# Designing a minibinder against TXN2

The target is TXN2 from Flustrina.

Target sequence: MALRQTAFKILNGKVWGQSLKCQQVVGRLHHGMQQRFIQTSLTNLDKFEVINIQDEKHFEEHVTQSKTPVVLDFHATWCGPCKLLAPRLEKVLSNHANPVNLVKVDVDKFEDLAIKYRVQGVPAIFAIKDGRVVDKFVGLKEEDIIEGFVEKLTS

Starting binder: PVSILYRINRRIYRIRRYITKRIIRYFKRTYNLRGKRLKRLYRFLFRINMRLTRYQNYLYFYLARIA

This is the structural model for those sequences.
């Protein structure tokens, strides 16, 4: 969410949005950048969420019945790599143009959910689209791998 | 060095996954496990796999710090 990362993405977005002020004929406000930049930024700010599952109904609402793609993170309090991976996931998802929520499930609290998804190690990360698993990985990964995983999920 | 540890750890995880699958298949066929008893087997193996994961993560971090 930091301003530096937002500015960095705009610069990498290239030619037609760089250095120009935020312009919003509709949105109003801001730095006078191009309309498309303003809408993209506002959209990203409002759509990313980190959801810690509290019960099975909560899981159904945010994963099974989700209208947008979801990244599902099975973790545990004793899992050091899980603690290192979480901020990488959040960083990649917060910088991603399309809205993708991060749903976190503690495997010790929700053993039956973890068993349903055949989790045999943590961290276990699932890409969910329309309630279905379309990809997964297990273990700590670098940000570039996570970026590819998320791009594949939203393409 | 670190990449070797990563590859070994990944191999061990794949072996654990394969063994878990074979154990479940064996018990289903040999003892005709269904319903509640099969669910108990899944939970038992899940808990074992979490313990093994904890040890593997600890060893990986330990070895990576020393190297």
């Amino acid at each position: 969410m930091a301003l530096r990362q937002t500015a960095f993405k705009i610069l990498n977005g290239k030619v037609w949005g760089q250095s120009l002020k935020c312009q919003q004929v509709v949105g109003r406000l801001h730095h006078g950048m191009q309309q498309r930049f303003i809408q993209t930024s506002l959209t990203n700010l409002d759509k990313f969420e980190v959801i810690n599952i509290q019960d099975e109904k909560h899981f159904e609402e945010h994963v099974t019945q989700s209208k947008t793609p979801v990244v599902l993170d099975f973790h545990a309090t004793w899992c050091g790599p899980c603690k290192l991976l979480a901020p990488r996931l959040e960083k990649v998802l917060s910088n991603h143009a399309n809205p993708v929520n991060l749903v976190k499930v503690d495997v010790d609290k929700f053993e039956d959910l973890a068993i349903k998804y055949r989790v045999q190690g943590v961290p276990a990360i699932f890409a969910i689209k329309d309630g279905r698993v379309v990809d997964k990985f297990v273990g700590l990964k670098e940000e570039d791998i996570i970026e590819g995983f998320v791009e594949k999920l939203t393409s | 060095p670190v990449s070797i540890l990563y590859r070994i750890n990944r191999r061990i995880y794949r072996i654990r996954r394969y063994i878990t699958k074979r154990i479940i298949r064996y018990f289903k066929r040999t003892y005709n496990l269904r319903g509640k008893r099969l669910k108990r087997l899944y939970r038992f193996l899940f808990r074992i796999n979490m313990r093994l994961t904890r040890y593997q993560n600890y060893l990986y971090f330990y070895l990576a710090r020393i190297a």

Every structure and binding effect here is a model's best estimate, and none has been measured.

## The face of helix 2

What does F61M, late in the binder's helix 2, do? Predicted affinity is higher, and this variant becomes the current lead. F61 rests against target P81 and L84. Methionine keeps both contacts and also reaches G80, perhaps because a flexible chain follows this surface better than a rigid ring.

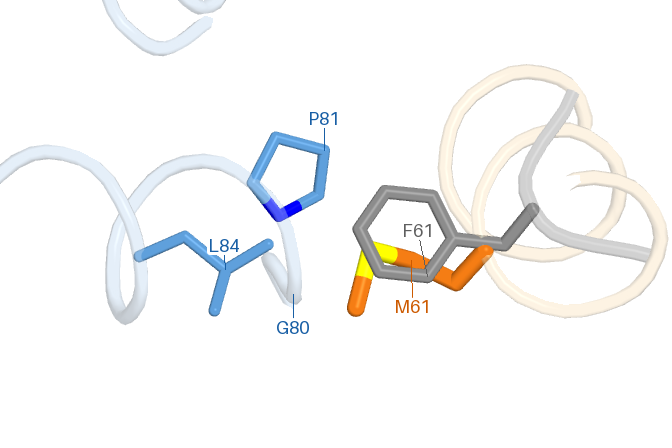
F61M beside target G80, P81 and L84, with the old side chain gray, the new one orange and target residues blue. Only one of the repeated predictions is pictured each time, with dashes for its possible hydrogen bonds; only those that persist from model to model count as bonds in the text.

How does Y42I/R43H/M50T/Y60L fare? It is strongly disfavored by the calculation. In the current lead, Y42 lies against target I115 and R118, R43 forms salt bridges with target E111 and D112, and M50 covers target W78, Q120 and G121. The model cannot place the variant reliably, so its contacts are unknown and no single substitution can be blamed.

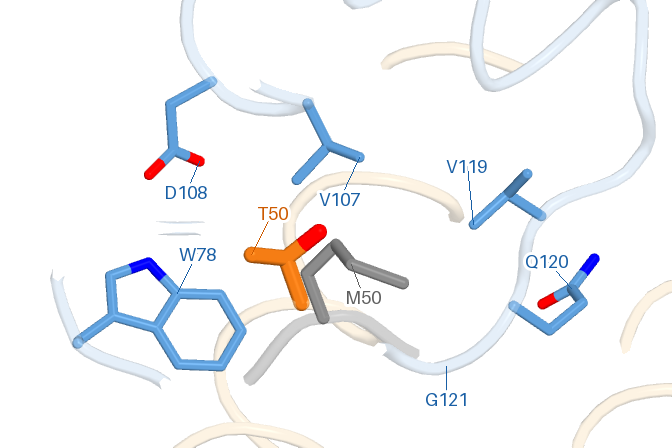
M50T among target W78, V107, Q120 and G121.

What about R43K/M50Y/N57Y/Y60L? Predicted binding is greatly reduced, again without a trustworthy placement. The current lead's N57 touches target P81 and hydrogen-bonds to the V122 backbone. Bulky tyrosines at binder positions 50 and 57 might crowd the interface, though four simultaneous changes leave the cause open.

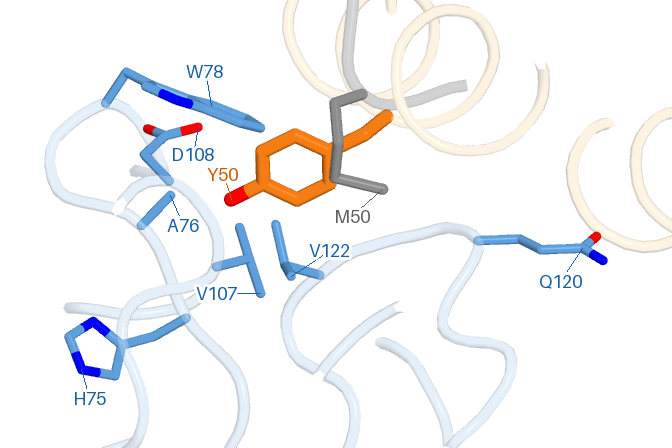
M50Y, laid onto the earlier design's pose, near target W78, V107, D108 and Q120.

## Both helices across the target's loops

What happens with N9H/R10E/Y13F/Y60F? It outperforms the current lead in silico and replaces it. On helix 1, R10 puts a positive charge near target K141, whereas E10 forms a salt bridge with it. Binder F13 keeps target V138 and trades Q120 for G121 and G139, while binder H9 only grazes the surface.

On helix 2, F60 settles against target P81 and L140, which the tyrosine merely brushed. Binder Y6 also moves its hydrogen bonding from target K141 to R88 and E142. Turning repulsion into attraction is a plausible contributor, but no substitution is tested alone.

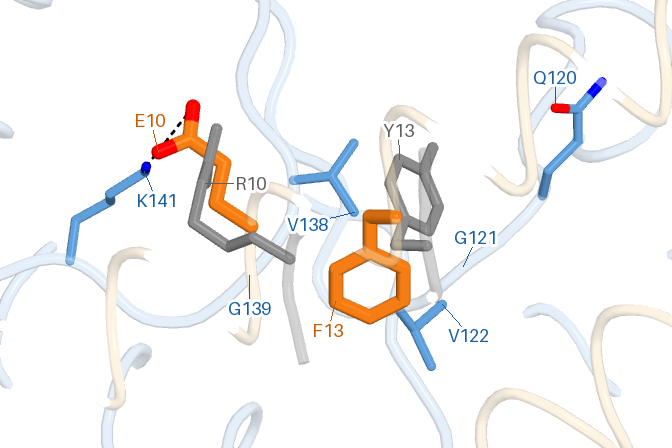
Y13F and R10E with target Q120, G121, V138, G139 and K141.

How does F13L/R16Y/M50D/M61L compare? By the model, it is far less likely to bind, and no dependable complex emerges. All four replaced residues touch the target, including R16, which hydrogen-bonds to the target's Q120 backbone. Burying aspartate's charge where methionine meets target W78 could be costly, but that is only an inference.

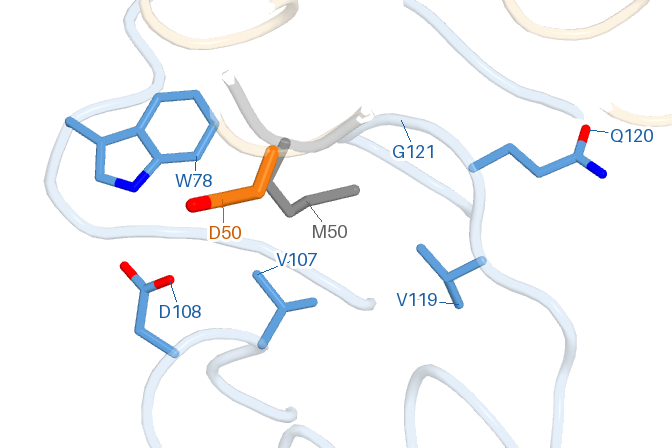
M50D near target W78, D108, V119 and Q120.

Does N32G/Y42K make a difference? Predicted binding is essentially unchanged, so the current lead stays. Binder position 32 sits in a loop and has no lasting target contact as either residue. Binder K42 keeps the tyrosine's contact with target I115 but loses R118, while binder N49 gains a hydrogen bond to target Q120. The ring at 42 appears dispensable.

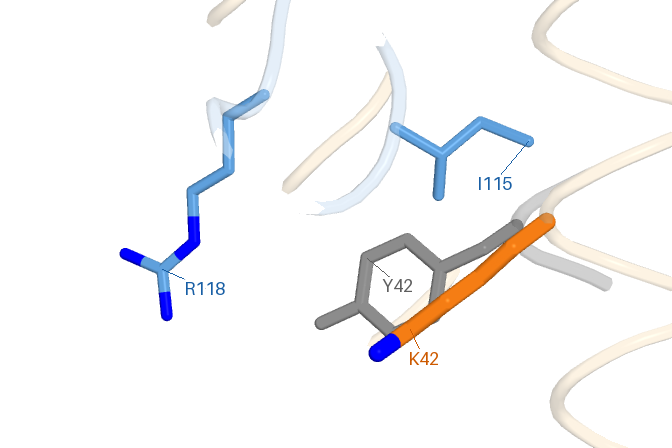
Y42K beside target I115 and R118.

What follows from Y6I/M50P? Predicted affinity is much lower, and the binder's placement is uncertain. Isoleucine lacks the hydroxyl that lets Y6 hydrogen-bond through its side chain. Proline tends to disrupt helices and cannot match methionine's reach toward target W78. Either change, or both, could be responsible.

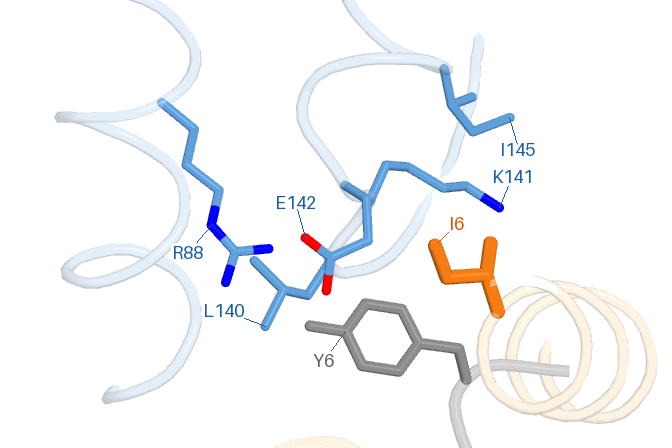
Y6I near target R88, L140, K141 and E142.

What does T53H do on its own? It underperforms badly in silico. On helix 2, T53 nestles against target W78, G121 and V122 and hydrogen-bonds to the Q120 backbone. Histidine keeps those three neighbors but bonds to the V122 backbone instead, and binder Y6 loses its hydrogen bonds to target R88 and E142. The larger ring may disturb how the whole binder sits.

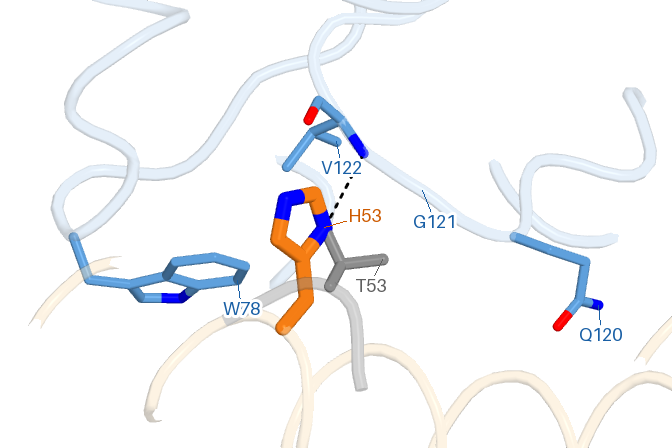
T53H among target W78, Q120, G121 and V122.

And R54D/F60I, further along helix 2? The calculation has no clear preference, and neither substitution is kept. Binder position 54 touches target W78 with either charge. Binder I60 loses the phenylalanine's contact with target L140 and only skims P81, so the contacts alone do not explain the even result.

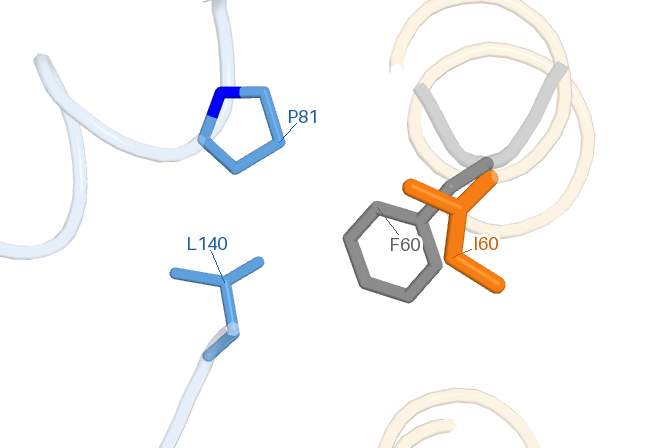
F60I beside target P81 and L140.

## The edges of the interface

How does R16L/R43Y turn out? Predicted binding is sharply reduced, with no reliable arrangement of the two proteins. Leucine cannot reproduce R16's side-chain hydrogen bond to the target's Q120 backbone, and tyrosine lacks the charge that pairs R43 with target E111 and D112. The two effects cannot be separated here.

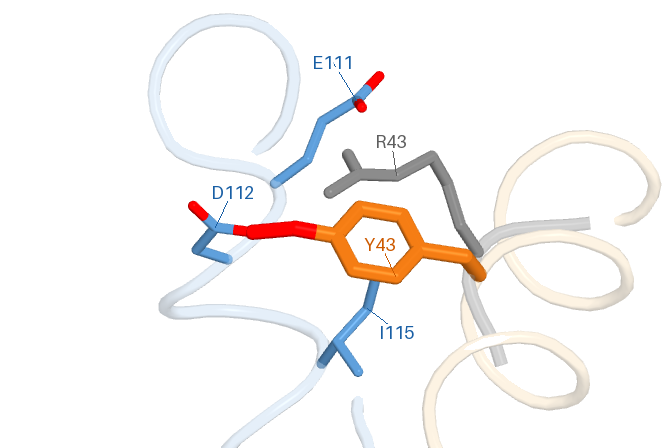
R43Y near target E111, D112 and I115.

Does R14Y, on helix 1, matter? Predicted affinity stays about level, and the current lead is retained. Neither side chain makes a consistent target contact, which probably explains why such different chemistry is tolerated.

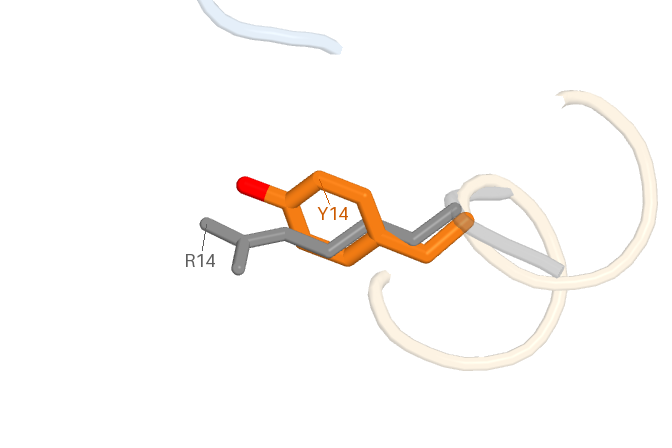
R14Y, with no target residue close enough to draw.

What about R43K alone? It performs much like the current lead in silico and is not adopted. Lysine keeps the salt bridge to target D112 and the contact with I115, giving up E111. Either positive side chain seems adequate, suggesting that the other substitutions drove the predicted loss in R43K/M50Y/N57Y/Y60L.

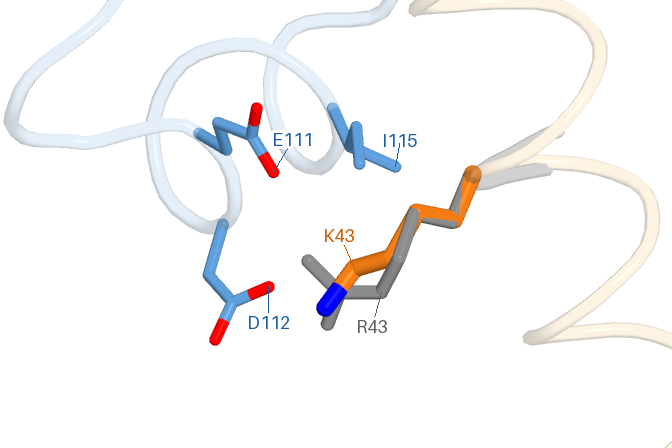
R43K with target E111, D112 and I115.

What is the effect of Y42H? The variant is about as likely to bind, by the model, so Y42 remains. Like lysine at this position, histidine touches target I115 but not R118, reinforcing the inference that the R118 contact adds little.

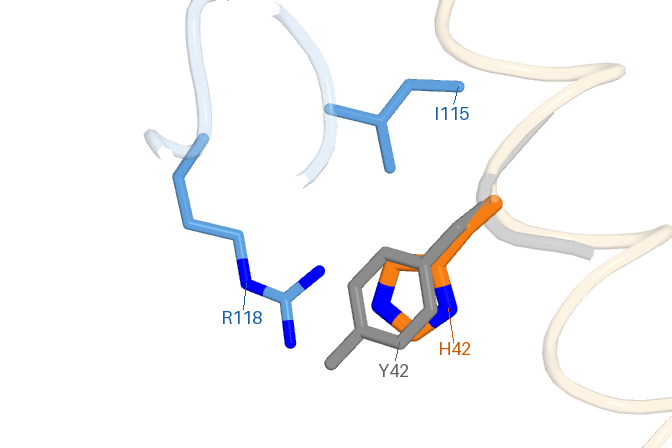
Y42H next to target I115 and R118.

How does K21I, on helix 1, compare? Predicted binding is effectively unchanged, and the substitution is left behind. Neither lysine nor isoleucine engages the target steadily, so there is no evident interaction to gain or lose.

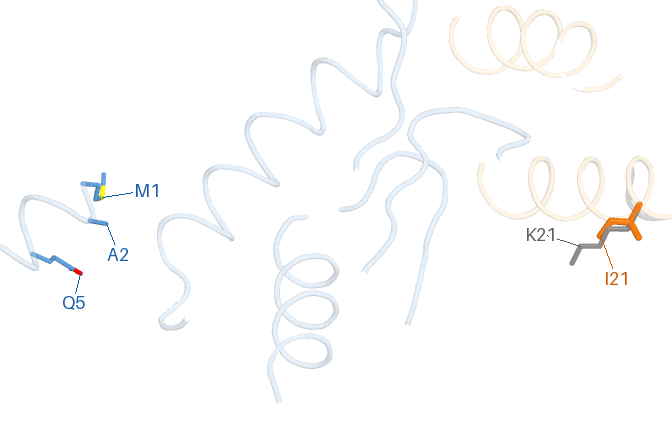
K21I with target M1, A2 and Q5.

## Around target Q120

What comes of F13Y/R16N/T20N/T53S? It is disfavored by the calculation, and the binder shifts on the target. The short N16 loses arginine's hydrogen bond to the target's Q120 backbone, and binder S53 moves its bond from that backbone to target V122. Binder Y13 and N20 both touch Q120. Losing both bonds to the Q120 backbone may explain the decline, although the shift and the combined changes blur the cause.

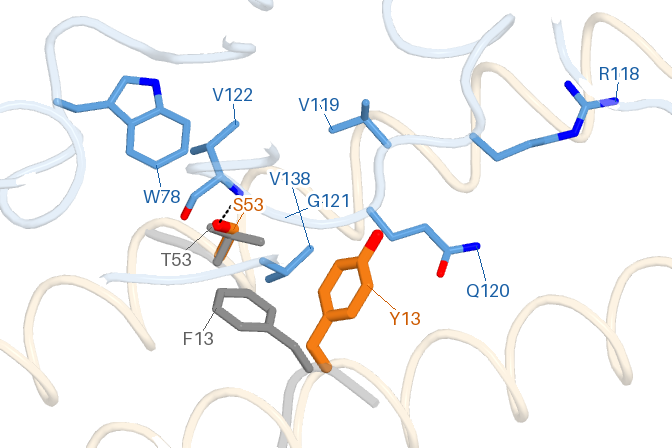
F13Y and T53S among target W78, Q120, G121, V122 and V138.

What does H9N/R17D do on helix 1? Predicted binding is improved, making this the current lead. Binder position 9 returns to asparagine and still has only glancing contact. R17 sits near the like charge of target K136, whereas D17 removes that pairing and just brushes target Q120. Elsewhere, binder N49 gains a hydrogen bond to Q120, Y6 loses its bond to target E142, and F60 loses target P81. Relief of repulsion is a reasonable explanation, though R17D is not tested alone.

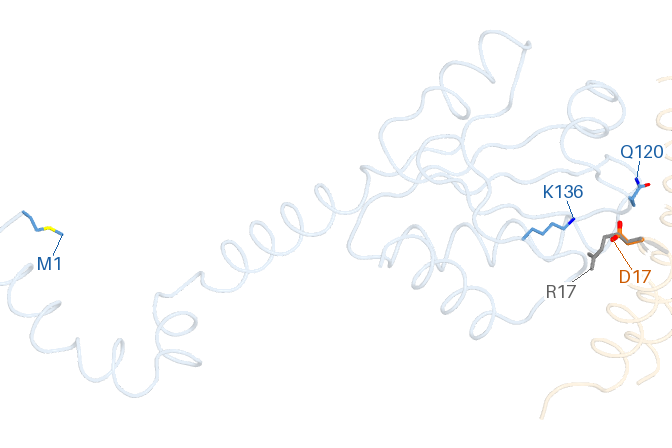
R17D near target M1, Q120 and K136.

## What TXN2 wants from a binder

The best design carries R10E/Y13F/R17D/Y60F/F61M, and its predicted affinity is far higher than the starting binder's.

Final binder: PVSILYRINERIFRIRDYITKRIIRYFKRTYNLRGKRLKRLYRFLFRINMRLTRYQNYLFMYLARIA

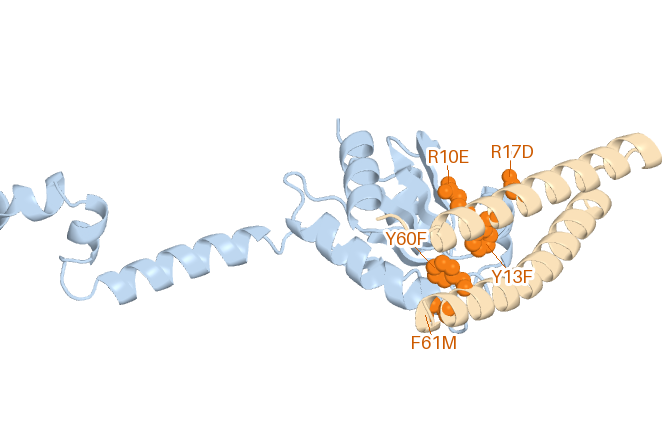
The final complex, with the target pale blue, the binder pale orange and side chains that differ from the start as orange spheres.

The predictions favor a close fit around target W78 and Q120 to V122, supplied by binder M50 and T53, with R16, T53 and N57 hydrogen-bonding to the target backbone. Position 53 appears to need a compact side chain such as threonine, since histidine alone is strongly disfavored. Keeping M50 and R16 is prudent: every variant replacing either has lower predicted affinity, although each carries other substitutions too.

Beside this center, the model favors nonpolar packing, with M61 against target G80, P81 and L84, F13 against target G121, V138 and G139, and F60 against target L140. Only the methionine's benefit is isolated. Binder Y6 adds both packing and a hydrogen bond to target R88.

Finally, the favored designs match local charge. They keep positive binder residues at 43 and 47 facing the target's acidic E111 and D112 patch, and have acidic residues at 10 and 17 in place of arginines near target K141 and K136. Binder positions 14, 21, 32 and 42 tolerate change without predicted gain. The predictions argue against placing like charges together, adding bulk at the center, or giving up hydrogen bonds to the target's Q120 backbone.